Biochemist: What surface does the binder cover on this ribosomal protein bS18 alanine N-acetyltransferase from Desulfurobacterium? The binder is a 78-residue miniprotein.

Target: MRSLLVREFREEDLSSILKIEEESFSDPWSEGSFLKEAELPFSRFLVAEEGGKVVGYLIAWVIGKTCDINKIAVLPSFRRRGVGKELLKKLLEVLKEEGVEEVFLEVRESNVPAIKLYESLGFRRIGLREGYYGNENALVFLKTF

Starting binder: KLLKLFSKDDEEYIIELLEYFMRQVREGEDIDEAKKIVFELAEKIDNSELRKKFKKIMEYVVEFIRDKRNHNHLEDIV

In silico complex, binder last:
């Protein structure tokens, strides 16, 4: 049984976050972008670590009683091991304690594994955005507490 | 955190502006038009220092949302 911990972001996590970003996306965020994100009062910036190694992160915004999940990434070598699920579970726990009522996200229409994960966590499809990703539609999901 | 930056009345108004903007984003409305409307409404914030700080936060929020639509931020979690 692996020891996976989800906690708040710390500045010393930046180099690990940048590595995850560079390995996950063709147009990775800069260090400056993550630092600006960490300064936002409505941001919830969570990190997943396994055995002291940062292996994933999640960024969401809480404005009023609504949350938008904006960014989740998992180091490729640690995918399909439940890291994304644990990041989401911790976020949802924090949001419920904060009195958040609605949680939104967008996902590629073709991303069936992610869609199944969100459904397993109580998200349901409420809409579709044509061409959101340019060449592909996005499904819009909502969880209510 | 927003609470420390503003009076209670200003804080509530700023939250309303942010809620409006995010609703426009979720409904697929024009981000540039939504930004314009929020900036016009922000002129009602009496404290000019707070008004300037809010506008800087909104510039970041707008930039983030534009960038989010160009990245596959959630596909790599499974």
């Amino acid at each position: 049984m692996r020891s996976l911990l989800v906690r708040e972001f710390r500045e010393e996590d930046l180099s690990s976050i940048l590595k995850i970003e560079e390995e996950s996306f063709s147009d990775p965020w800069s260090e400056g972008s993550f630092l600006k994100e960490a300064e936002l009062p409505f941001s919830r910036f969570l990190v997943a670590e396994e055995g002291g190694k940062v292996v994933g992160y999640l960024i969401a915004w809480v404005i009023g009683k609504t949350c938008d999940i904006n960014k989740i990434a998992v180091l490729p070598s640690f995918r399909r091991r439940g890291v994304g699920k644990e990041l989401l579970k911790k976020l949802l726990e924090v949001l419920k304690e904060e009195g958040v009522e609605e949680v939104f996200l967008e996902v590629r229409e073709s991303n069936v594994p992610a869609i199944k994960l969100y459904e397993s966590l109580g998200f349901r499809r409420i809409g579709l955005r044509e061409g959101y990703y340019g060449n592909e539609n996005a499904l819009v999901f909502l969880k209510t507490f | 955190k927003l609470l420390k930056l503003f009076s209670k009345d200003d804080e509530e108004y700023i939250i309303e502006l942010l809620e409006y903007f995010m609703r426009q984003v979720r409904e697929g409305e024009d981000i540039d038009e939504a930004k314009k409307i929020v900036f016009e409404l922000a002129e009602k914030i009496d404290n000019s220092e707070l008004r300037k700080k809010f506008k800087k936060i909104m510039e970041y929020v707008v930039e983030f949302i534009r960038d989010k639509r160009n990245h596959n931020h959630l596909e790599d979690i499974v």

Structural biologist: Its first and third helices cover the target's W29, F42, W61 and I63, with polar N70 and E106 nearby. Its tail runs past the target's I72 toward P113 and Y118. Every structure and binding outcome here is a prediction, with no measurement behind it.

Biochemist: The first round is V61L, where the third-helix valine rests against the target's F42 and W61. Would it help or hurt?

Structural biologist: Hurt, by prediction. Leucine meets the same rings, so the contacts don't explain it; perhaps the longer side chain fits less comfortably.

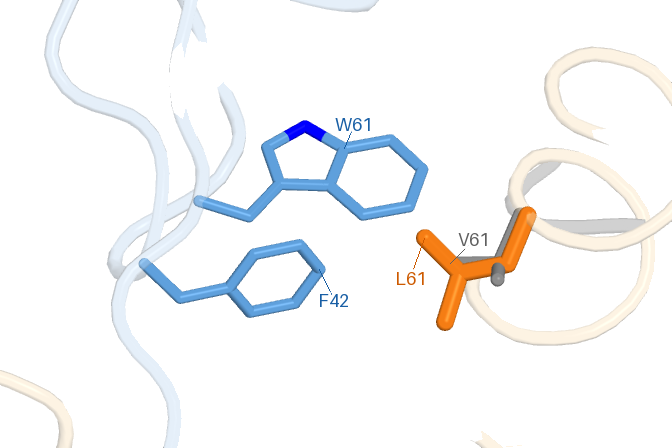
V61L beside the target's F42 and W61, with the old side chain gray, the new one orange and target residues blue. Throughout, dashed lines are the polar contacts of just the one model drawn; only those that persist from model to model count as bonds in the text.

Biochemist: In L2M+H73Q, L2 grazes the target's P41, while H73 hydrogen-bonds to its K71 and, backbone to backbone, its I72. Does the pair enhance binding?

Structural biologist: No, predicted binding is unaltered. Methionine still grazes P41. Glutamine loses K71 but keeps the backbone bond, which may matter more.

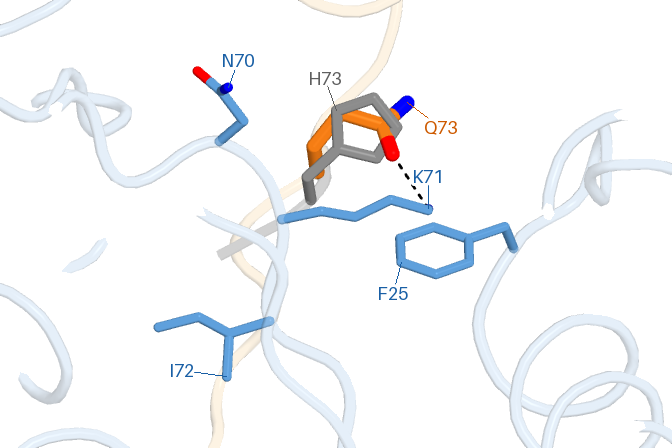
H73Q with the target's F25, N70, K71 and I72.

Biochemist: F64 lies against the target's W29, W61 and N70. Does F64V favour or disfavour binding?

Structural biologist: It favours binding in the model and becomes the best design so far. Valine keeps both tryptophans while leaving N70. The binder's M22 gains the target's D68, and its Y60 hydrogen-bonds to the target's S33 backbone. A smaller hydrophobic group may let the helices settle better.

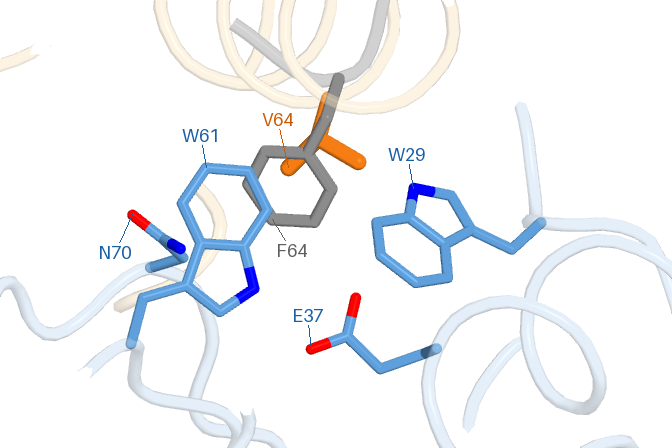
F64V with the target's W29, E37, W61 and N70.

Biochemist: Building on F64V, take L2V+V78M. L2 contacts the target's P41 and F42; V78 touches its P113 and bonds to its R80 backbone. Gain, loss or no change?

Structural biologist: No computed change. Valine only brushes P41, and methionine keeps P113 without the backbone bond. Both ends of the binder seem tolerant.

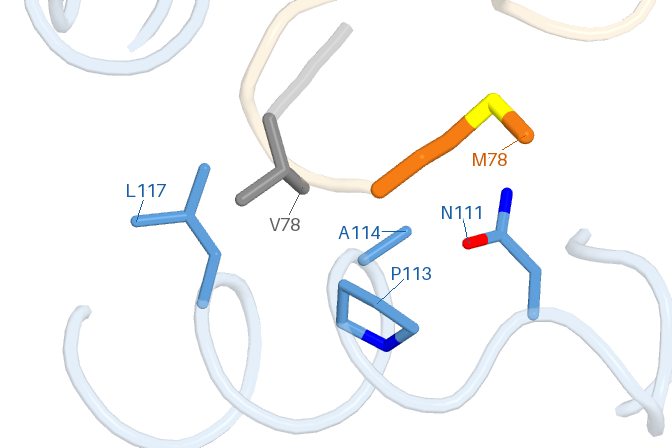
V78M with the target's N111, P113, A114 and L117.

Biochemist: I65 sits against the target's W61, and V78 by its R80 and P113. With I65F+V78Y, would the binder hold more firmly?

Structural biologist: No, less firmly, as modelled. Both rings keep those partners, but the binder's V61 loses the target's F42, and its Y60 packs less against the target's E37. Bulk at 65 may displace the helix, though neither substitution is isolated.

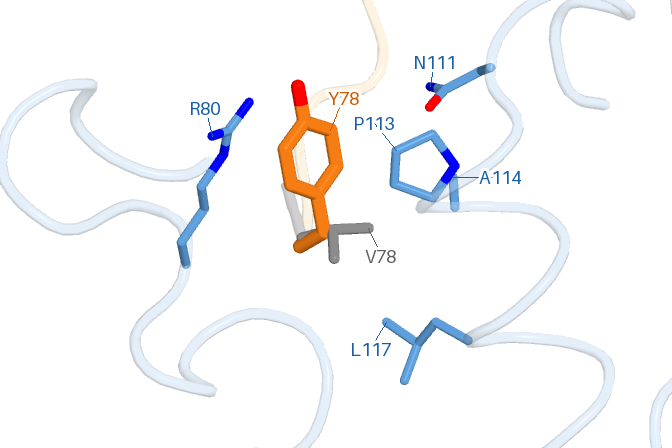
V78Y with the target's R80, N111, P113, A114 and L117.

Biochemist: The tail's I77 touches the target's I72 and Y118. Would I77Y help or hurt?

Structural biologist: Neither is predicted. Tyrosine moves to the target's V74 and R79, perhaps trading one patch for a comparable one.

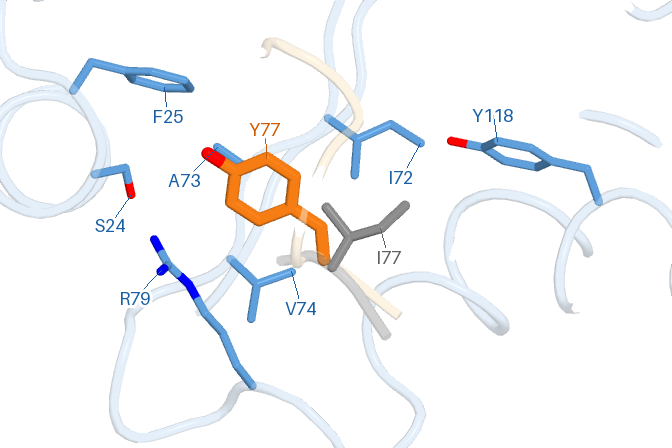
I77Y with the target's S24, F25, I72, V74, R79 and Y118.

Biochemist: E19, in the first helix, leans on the target's I63. Does E19D enhance binding?

Structural biologist: No, computed binding stays level. The shorter aspartate hardly reaches I63, suggesting that contact contributes little.

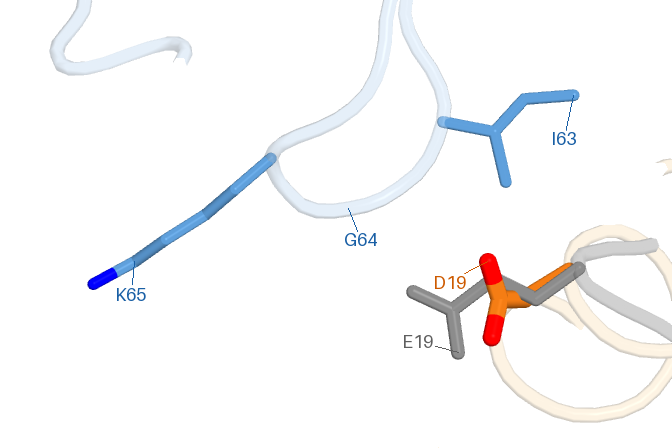
E19D with the target's I63, G64 and K65.

Biochemist: Comment on E19Q+D76P, which replaces that glutamate and an aspartate lying against the target's R79.

Structural biologist: The prediction moves neither way. Glutamine skims the target's I63 and G64, and proline its V74 and R79. Neither negative charge appears essential.

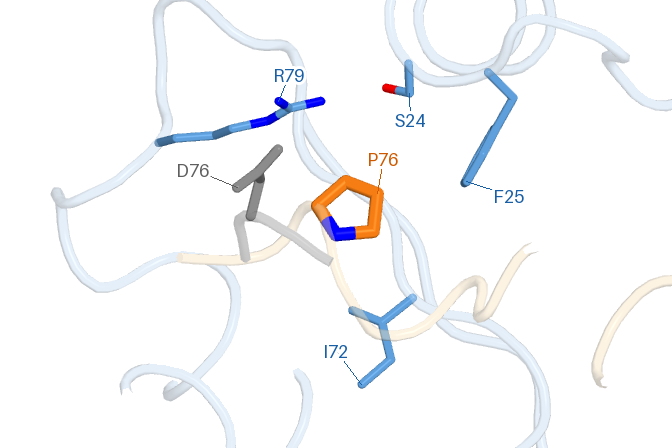
D76P with the target's S24, F25, I72 and R79.

Biochemist: V61 contacts the target's F42 and W61, and L74 its I72. Gain, loss or no change from V61Y+L74K?

Structural biologist: A large predicted loss. Tyrosine also reaches the target's I63, lysine finds no stable partner, and the binder shifts. Its L18, I57 and I65 lose the target's F42, L40 and W61, respectively. Crowding at 61 would fit the leucine result, but lysine also removes a hydrophobic contact and may share the blame.

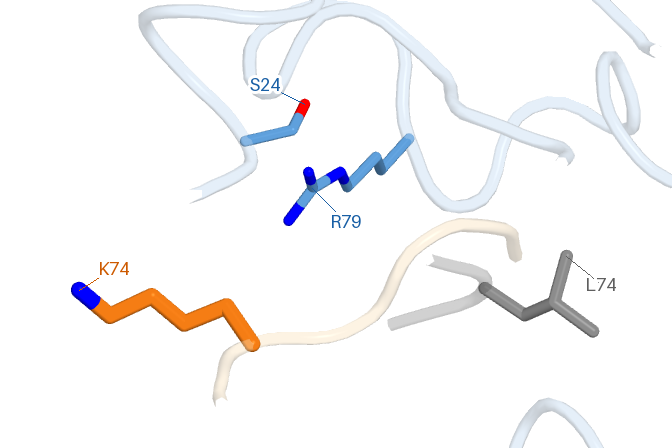
L74K with the target's S24 and R79, the old binder overlaid on the new pose.

Biochemist: R69 lies along the target's Y132. Would R69L hold on more firmly?

Structural biologist: About as firmly as before, in the model. Leucine keeps Y132, suggesting the ring needs only a carbon surface. The binder's E75 gains a salt bridge to the target's R108, without evident benefit.

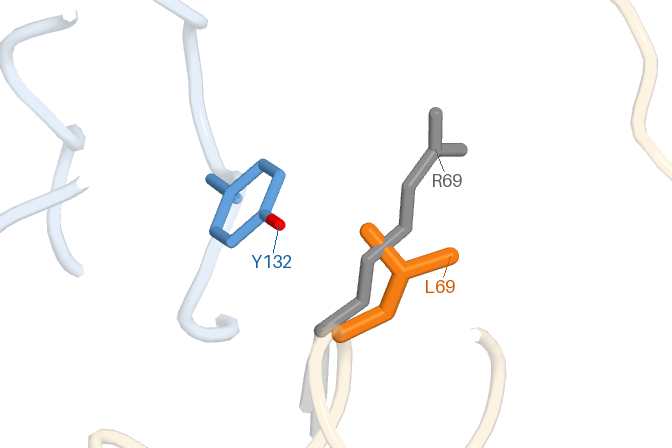
R69L beside the target's Y132.

Biochemist: Would L2F+R69Y help or hurt, replacing the leucine on the target's P41 and F42 and the arginine on its Y132?

Structural biologist: Neither, really, by prediction. Phenylalanine keeps only P41, and tyrosine keeps Y132. Rings apparently add little at these positions.

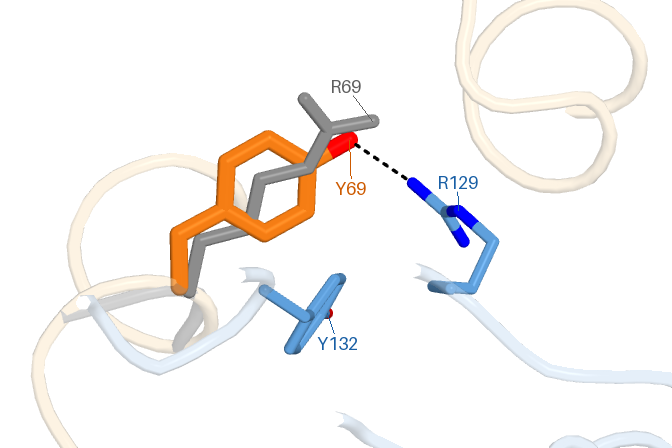
R69Y with the target's R129 and Y132.

Biochemist: V64 touches the target's W29 and W61, and L74 its I72. Does V64G+L74V enhance binding?

Structural biologist: No, it reduces predicted binding. Glycine loses W29 and scarcely meets W61, while valine makes only glancing contacts around I72. Glycine probably leaves a gap and loosens the helix, so 64 may need a modest side chain, although the tail substitution could contribute.

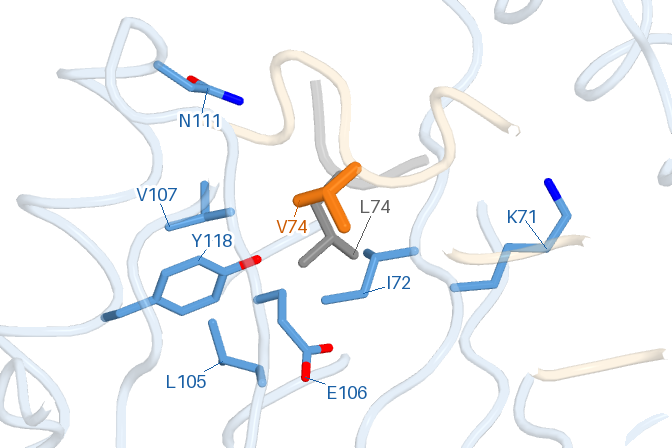
L74V with the target's K71, I72, L105, E106, V107, N111 and Y118.

Biochemist: I57 contacts the target's L40 and F42, and V78 its R80 and P113. Does I57T+V78N favour or disfavour binding?

Structural biologist: It does neither in the model. Threonine keeps only F42, while asparagine moves to hydrogen-bond with the target's backbone from R81 to V83 and at K85. The effects may cancel, or both may be small.

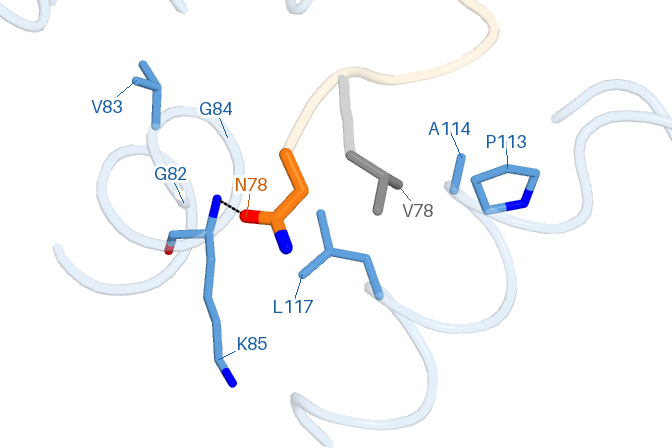
V78N with the target's G82, V83, G84, K85, P113, A114 and L117.

Biochemist: Y60 lies against the target's K36, E37 and L40, hydrogen-bonding to E37 and the S33 backbone. V78 still meets the target's R80 and P113. Gain, loss or no change from Y60H+V78D?

Structural biologist: No predicted change. Histidine keeps the E37 bond and exchanges the S33 bond for packing with S33 and the target's W29. Aspartate loses P113. A smaller polar ring seems acceptable at 60.

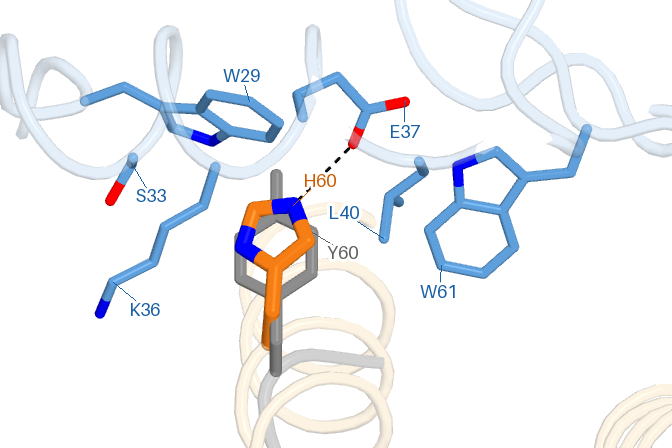
Y60H with the target's W29, S33, K36, E37, L40 and W61.

Biochemist: L74 rests on the target's I72. Would L74F grip more firmly?

Structural biologist: No, the computed grip is about the same. Phenylalanine leaves I72 and just brushes the target's F25 and R108. The binder's D76 gains a hydrogen bond to the target's Y118, so tail rearrangement may compensate.

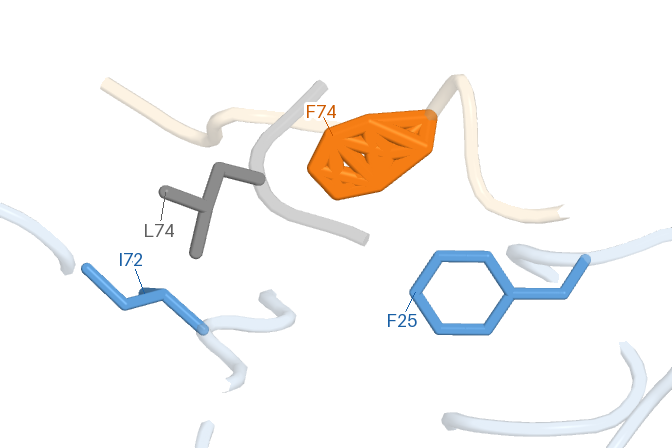
L74F with the target's F25 and I72, the old binder overlaid on the new pose.

Biochemist: Y60 spans the target's S33, K36, E37 and L40, and I65 touches its W61. Would Y60H+I65Q help or hurt?

Structural biologist: Help, by prediction, and the pair is kept. Histidine again reaches the target's W29 and bonds to E37. Glutamine retains W61 and adds a hydrogen bond to the target's N70, plausibly suiting a spot where aromatic and polar surfaces meet. Since Y60H with V78D is neutral, glutamine is a tempting explanation, but neither substitution appears alone.

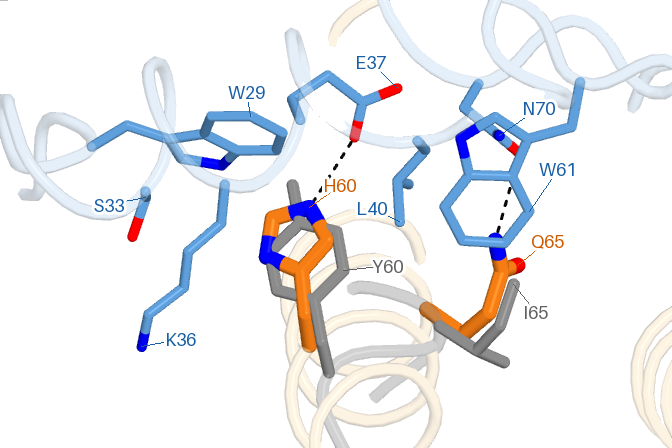
Y60H+I65Q with the target's W29, S33, K36, E37, L40, W61 and N70.

Biochemist: Which design is best overall?

Structural biologist: The one carrying Y60H+F64V+I65Q. It is predicted to bind better than the start, with a confidently modelled interface.

Final binder: KLLKLFSKDDEEYIIELLEYFMRQVREGEDIDEAKKIVFELAEKIDNSELRKKFKKIMEHVVEVQRDKRNHNHLEDIV

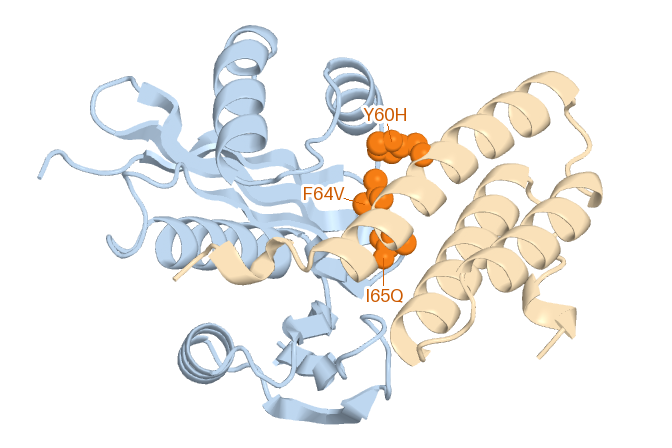
The final complex, with the target pale blue, the binder pale orange and side chains that differ from the start as orange spheres.

Biochemist: So what does this target want?

Structural biologist: The predictions favour compact hydrophobic side chains against the target's W29, F42 and W61, especially valine at binder positions 61 and 64. Beside them, they favour histidine at 60 together with glutamine at 65, hydrogen-bonding to the target's E37 and N70. The binder's L18 and M22 add hydrophobic cover, and its R26 and K68 form salt bridges with the target's D68 and E106, though none of these is varied. Positions 2, 19 and 69 and much of the tail seem tolerant.

They argue against enlarging 61 or keeping phenylalanine at 64. Less certainly, because these come in pairs, avoid glycine at 64, phenylalanine at 65, tyrosine at 78 and lysine or valine at 74.